The target was a staphylococcal transcriptional regulator of the SarA/Rot family, and the sequence used may represent just one of its domains. Its site comprised helical residues near both ends of the chain, a hydrophobic patch between them and a neighbouring loop.

Target sequence: MNHTEKKIISELKKRHNLKLNDILFLHHLKTTDSRRISLHKVKQSIDFSLMEIHKSLTALTENGIIGKERSTEDERKVFITITDEQEEKMTEVLENFKILIKDTIQS

Starting design, a 92-residue minibinder: EESSSSEEEELEAAIKKGGKGSVEAANIVNSMAFNELKSLANDPEFSEELFSRTDRRLERLFKSVGGVSRRFRRLRQLIQLILEWIFEELLQ

The two are predicted to dock like this:
Amino acid sequence: MNHTEKKIISELKKRHNLKLNDILFLHHLKTTDSRRISLHKVKQSIDFSLMEIHKSLTALTENGIIGKERSTEDERKVFITITDEQEEKMTEVLENFKILIKDTIQS
Amino acid sequence: EESSSSEEEELEAAIKKGGKGSVEAANIVNSMAFNELKSLANDPEFSEELFSRTDRRLERLFKSVGGVSRRFRRLRQLIQLILEWIFEELLQ
Repeated sequence: MNHTEKKIISELKKRHNLKLNDILFLHHLKTTDSRRISLHKVKQSIDFSLMEIHKSLTALTENGIIGKERSTEDERKVFITITDEQEEKMTEVLENFKILIKDTIQS
Repeated sequence: EESSSSEEEELEAAIKKGGKGSVEAANIVNSMAFNELKSLANDPEFSEELFSRTDRRLERLFKSVGGVSRRFRRLRQLIQLILEWIFEELLQ
């Protein structure tokens, strides 16, 4: 693992307790531009394995960045939910990561 | 910088030894890719032409190794995201 990659991963863990996969997953959710996102649609659109999706969904939920709920009418339907406060946190995390990238690659 | 020629030789040797999908080859490509990003981000004469050449170099680098490792694919996705952010800053 090269020095730049190692620094990015280490700082991401220190600052947010997240892995690279979690940032990529979060970015994917942000580009969907919705506060209620079908997990089924995410599984069809993201280039992640089901295990990777589960791990990132769990990590982001445990860190309070996103929510998850089941449809009351059909419990097979799972949605990722994002409150106003979570949207602000989500944006903050992604912007801080962008700054981390700039600081690491720009001298 | 002359290090790019040396790294290309290391990459070729790693592919001959362990194949395009080897961890060694993927690590070398990741190092070369980050060096390309650093060059682009730090160039005082940043331009659309420089960005386009860098994008093509990265495409060639990623094609030179097999995309079988999930770690490699996630790093490739990160590199592409960083390119998008650099391009967005260019447009400001």

The binder met the target through helices 2 and 4. All structures and outcomes described here were computed, and none was measured experimentally.

Trial 1 changed L to S at position 75, in helix 4, and ranked better than the starting design. Leucine had packed against the target's E5, whereas serine hydrogen-bonded to it. A small hydroxyl-bearing side chain probably suited this carboxylate better than a hydrocarbon did. The variant became the working design.

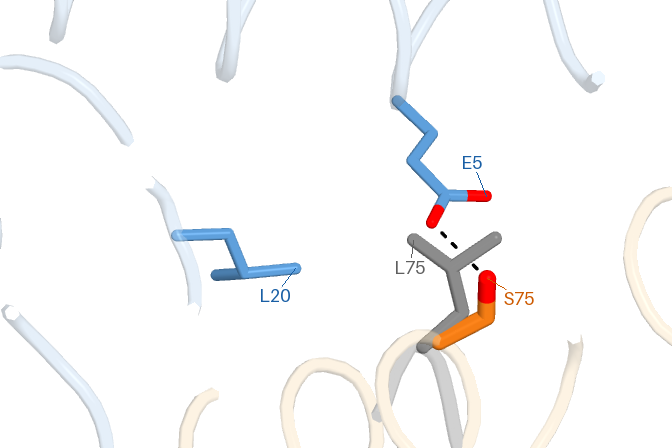
L to S at position 75 near E5 and L20, with the old side chain gray, the new one orange and target residues blue. In every panel, a dashed line is a polar contact in that particular model; the text goes by what most predictions agree on, which may be fewer bonds.

Trial 2 combined N to L at position 42 with R to V at position 74 and ranked far worse. In helix 2, leucine lost asparagine's hydrogen bonds to the backbone of target I105 and S107. In helix 4, valine touched only target L20, where arginine had packed on N21, L24 and F48, bonded to the D47 backbone and formed a salt bridge with E52. Either loss of polar contacts could have been responsible.

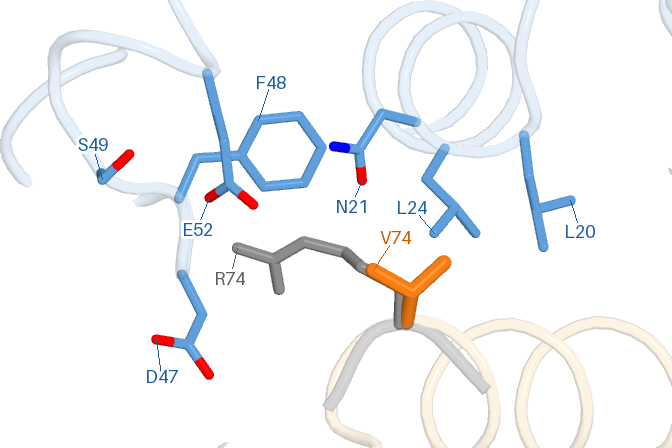
R to V at position 74, with target L20, N21, L24, D47, F48 and E52.

In trial 3, F to H at position 34 and E to H at position 88 gave a worse rank. The binder's F34, in helix 2, had lain across target N2, T4 and E5, but the smaller, more polar histidine reached only N2. The other edit removed a salt bridge to target K98, so the cost could not be assigned to one position.

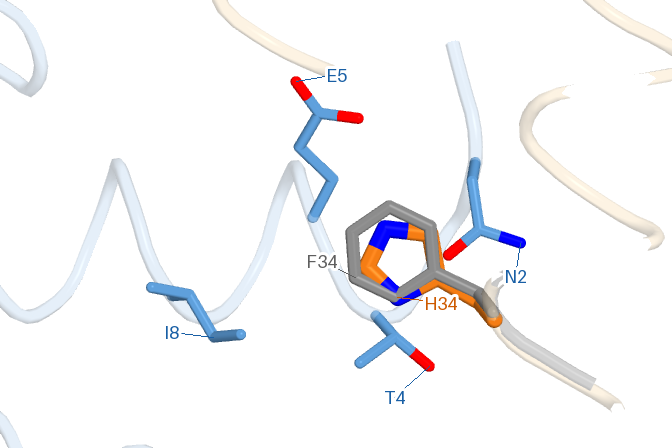
F to H at position 34, with target N2, T4, E5 and I8.

With F to M at position 34 and L to M at position 81, trial 4 was predicted to bind worse. M34 kept target N2 and T4 but lost E5. M81, in helix 4, extended from target H27 to I23, L24 and F97. That wider packing may have failed to make up for the missing aromatic ring.

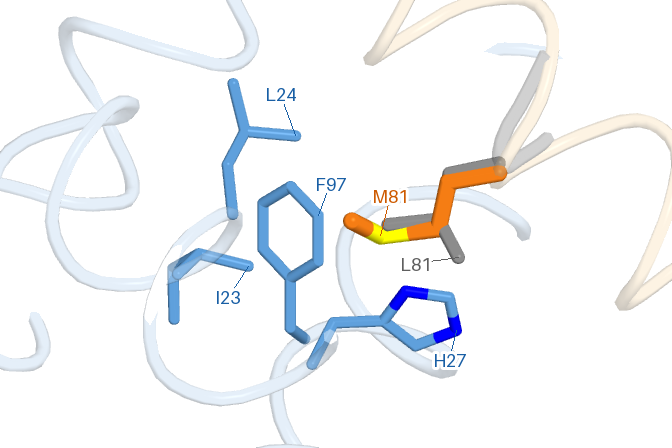
L to M at position 81, with target I23, L24, H27 and F97.

Trial 5 introduced F to L at position 34 and L to Q at position 37, and it ranked far worse. The variant could not be placed reliably on the target, leaving no new contacts to interpret. The binder's L37 had only grazed target I105, but a polar replacement could have disturbed the binder's own packing.

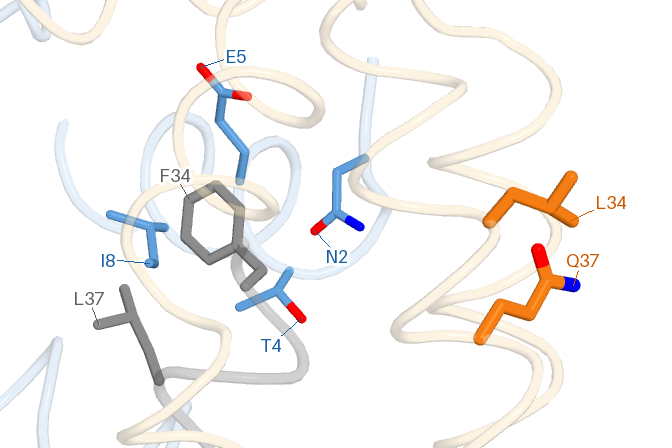
F to L at position 34 and L to Q at position 37, overlaid on the earlier design's pose, with target N2, T4, E5 and I8.

Trial 6, F to W at position 51 and W to F at position 85, was predicted to bind better. Position 51, in helix 3, had no persistent target contact with either residue. F85, in helix 4, retained packing on target F97 and K98 but lost I101, while the binder's E84 gained a hydrogen bond to target H27. The smaller ring may have let the helix settle differently, although neither edit was tested alone. Both entered the working design.

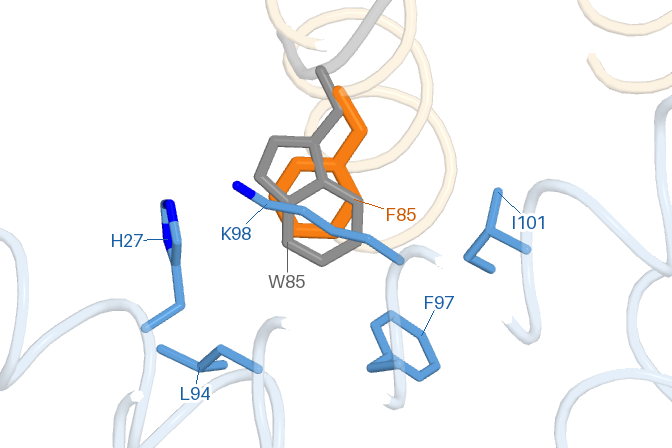
W to F at position 85, with target H27, L94, F97, K98 and I101.

Trial 7 changed S to M at position 75 and ranked worse. The hydrogen bond to target E5 reverted to simple packing, much as with the original leucine. This supported the inference that a small polar group fitted best beside that carboxylate.

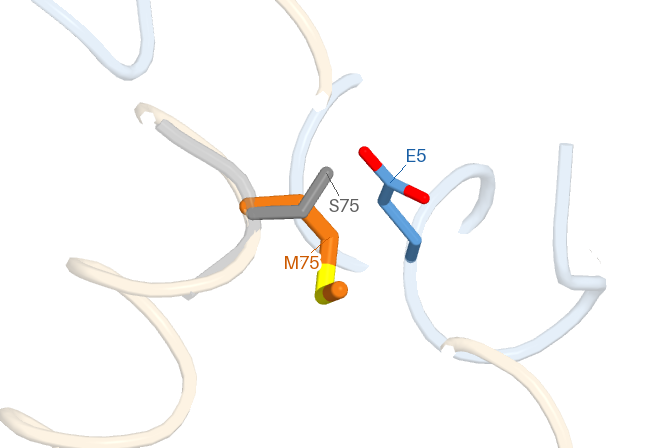
S to M at position 75, with target E5.

In trial 8, R to L at position 70, L to I at position 81 and E to L at position 84 left the rank essentially unchanged. These helix 4 edits removed, respectively, a salt bridge to target E52, packing on F97 and the hydrogen bond to H27. New packing elsewhere, including binder F85 on target I101, may have compensated. The edits were not kept.

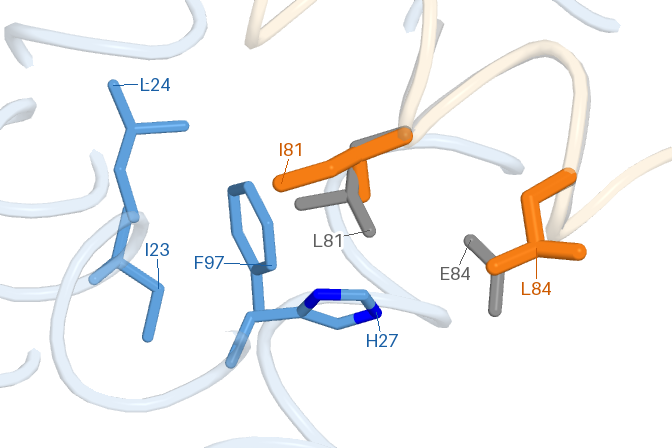
L to I at position 81 and E to L at position 84, with target I23, L24, H27 and F97.

Trial 9 brought together N to V at position 30, Q to A at position 77 and Q to F at position 80, and the variant ranked better. V30 added packing from helix 2 onto target N2. In helix 4, A77 still packed on target L24, F80 made no lasting contact, and R74 gained a hydrogen bond to target N21. Alanine may have left more room for that arginine, but the individual contributions were unresolved. All three edits joined the working design.

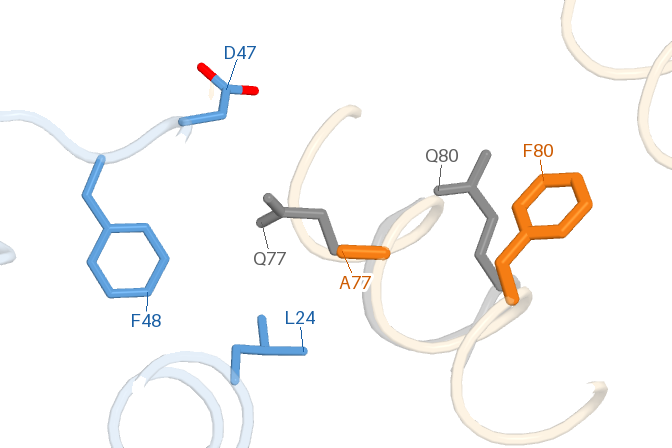
Q to A at position 77 and Q to F at position 80, with target L24, D47 and F48.

For trial 10, E to K at position 2, S to D at position 31 and D to K at position 55 made no appreciable difference to the rank. Binder positions 2 and 55 stayed clear of the target. D31 hydrogen-bonded to target N2, which serine had only brushed, while the binder's N42 lost a hydrogen bond to target S107. The working design was retained.

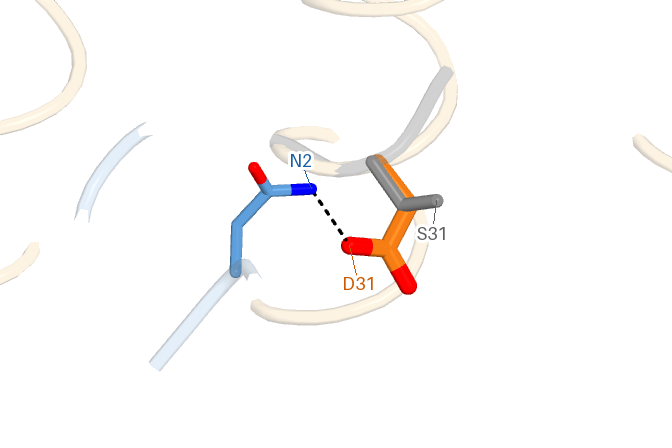
S to D at position 31, with target N2.

Trial 11, E to A at position 9, ranked about the same and was not adopted. Neither side chain at this helix 1 position engaged the target, which probably explained the indifference.

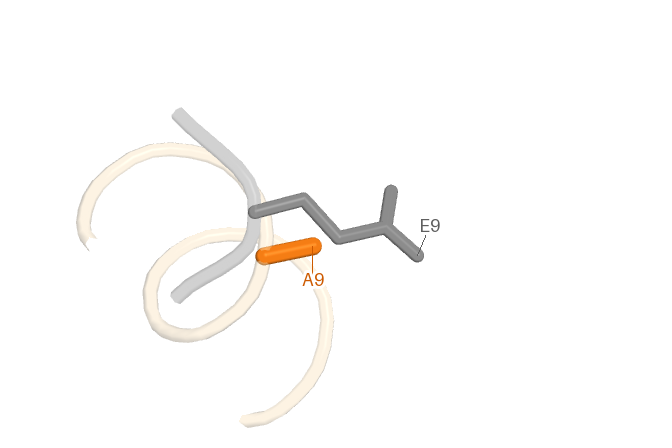
E to A at position 9, with no target residue near enough to be drawn.

Trial 12 paired S to T at position 3 with R to V at position 70 and was predicted to bind about as well as the working design, which stayed in place. Position 3 lay outside the interface. V70 gave up the salt bridge to target E52, which again appeared dispensable, perhaps because the binder's R74 also paired with that glutamate.

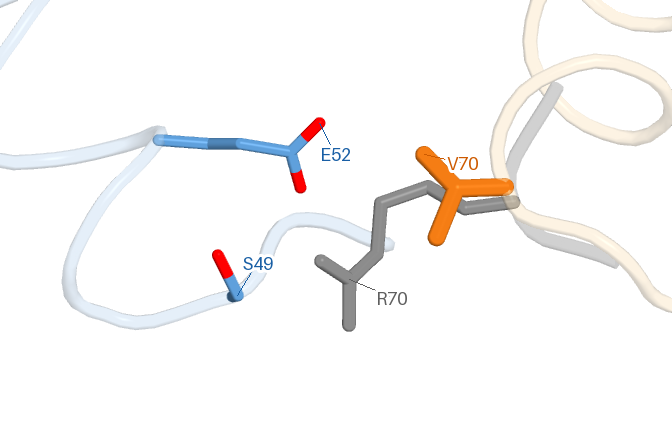
R to V at position 70, with target S49 and E52.

In trial 13, F to N at position 34 and S to R at position 75 ranked far worse. N34 only skimmed target N2 and E5, and the binder's V30 and K38 lost their contacts with target N2 and T4. R75 formed a salt bridge with target E5, but this evidently did not offset the apparent loosening of helix 2.

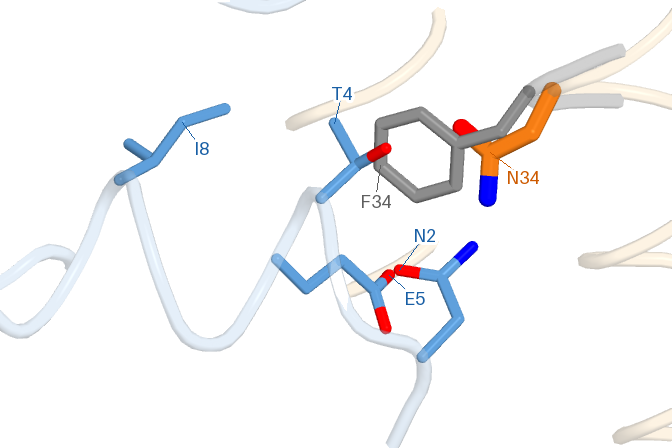
F to N at position 34, with target N2, T4, E5 and I8.

Trial 14 combined F to N at position 34 with L to R at position 78 and was predicted to bind far worse. The same helix 2 contacts disappeared, pointing to the shared edit as a likely cause. In helix 4, L78 had packed on target E5, L20 and F97. Arginine kept L20, reached L24 and hydrogen-bonded to N21, but placing a charge in this largely hydrophobic patch may have added a penalty.

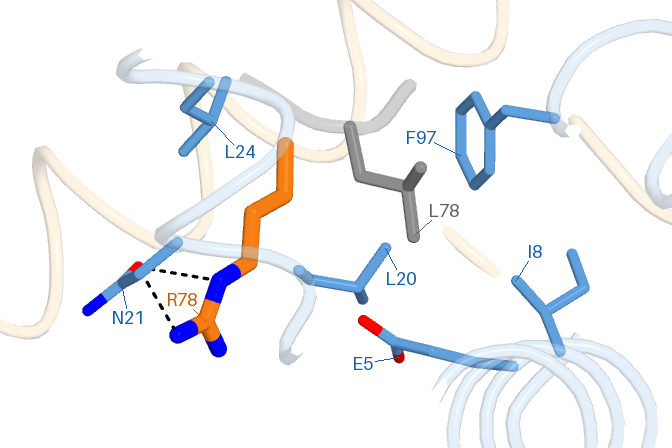
L to R at position 78, with target E5, I8, L20, N21, L24 and F97.

After S to D at position 31 and S to E at position 52, trial 15 ranked level with the working design and did not replace it. Binder position 52, in helix 3, remained off the interface. D31 again hydrogen-bonded to target N2 without evident benefit, possibly because water competes well for such peripheral bonds.

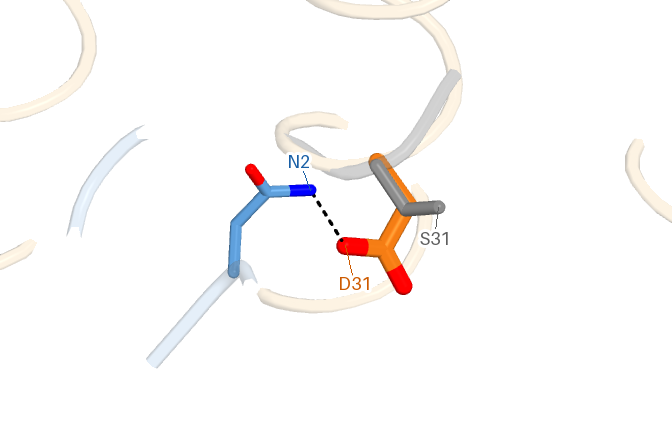
S to D at position 31, with target N2.

Trial 16, R to Y at position 73 and S to N at position 75, ranked worse. Tyrosine lost the salt bridge to target D47, as did the binder's neighbouring R74. Asparagine preserved the hydrogen bond to target E5, but binder L78 no longer packed on that residue. Both weaker charge pairing and extra bulk at position 75 were plausible causes.

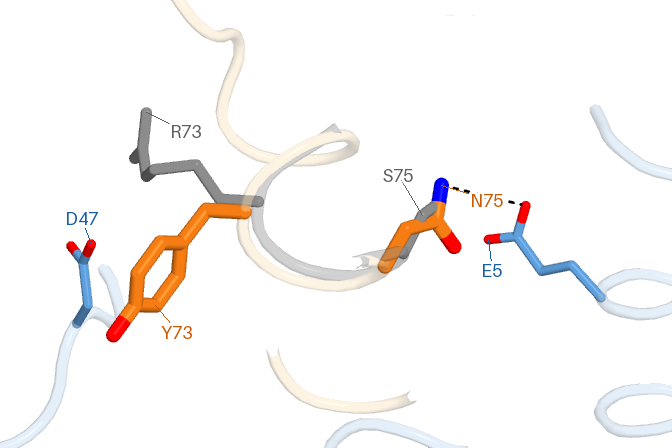
S to N at position 75 and R to Y at position 73, with target E5 and D47.

In trial 17, R to K at position 76 and L to E at position 91 had little effect on the rank and were not carried forward. Although both positions belonged to helix 4, neither held a consistent target contact before or after the edits.

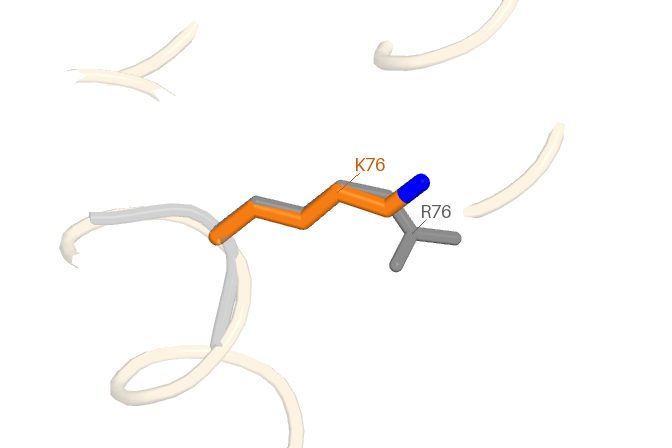
R to K at position 76, with no target residue within drawing range.

Trial 18 changed R to L at position 73, A to G at position 77 and F to M at position 85, and it ranked far worse. Leucine replaced the salt bridge to target D47 with packing, glycine nearly lost touch with L24, and methionine kept F97 and K98. Glycine may also have destabilized helix 4, although no edit was isolated.

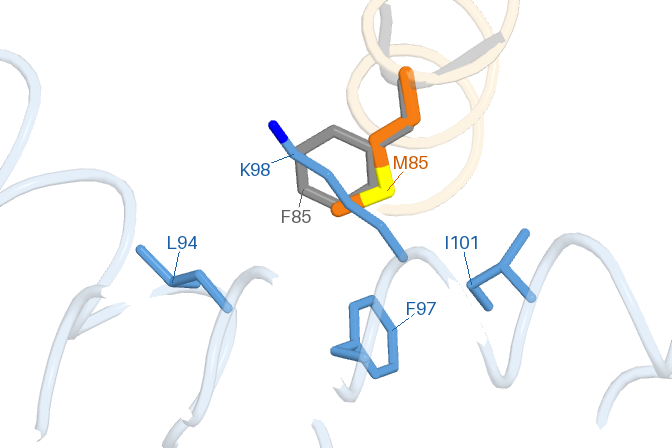
F to M at position 85, with target L94, F97, K98 and I101.

The best design overall came from trial 9 and carried V30, W51, S75, A77, F80 and F85. It ranked far better than the starting design, and its interface was predicted with confidence.

Final design: EESSSSEEEELEAAIKKGGKGSVEAANIVVSMAFNELKSLANDPEFSEELWSRTDRRLERLFKSVGGVSRRFRRSRALIFLILEFIFEELLQ

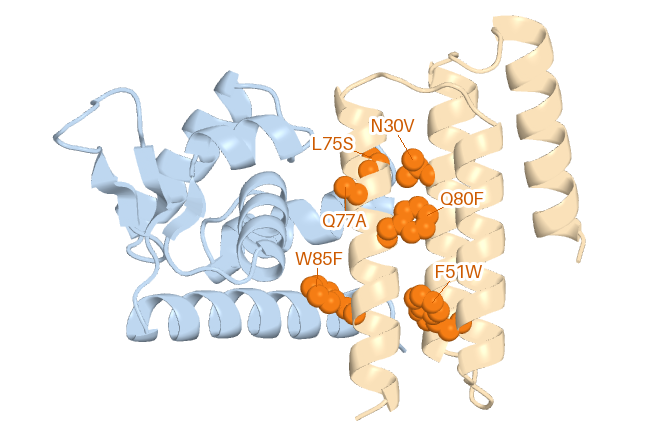
The final complex, with the target pale blue, the binder pale orange and side chains that differ from the start as orange spheres.

Overall, the predictions favored a hydrophobic core bordered by specific polar contacts. In binder helix 2, aromatic F34 covered target N2, T4 and E5, supported by V30 and K38, while N42 bonded to the target's C-terminal backbone. In helix 4, the nonpolar binder residues A77, L78, L81, I82 and F85 covered target L20, L24, H27, F97 and I101. Binder R73 and R74 supplied positive charge to target D47 and E52, and binder E88 and E89 paired with target K98 and K102. The clearest single preference was serine over leucine or methionine at position 75, beside target E5.

The predictions disfavored every variant that replaced F34, R73 or R74, as well as those with leucine at 42, glycine at 77 or arginine at 78, although each of these edits was accompanied by others. The salt bridge from binder R70 appeared optional, and an added hydrogen bond from position 31 brought no predicted gain.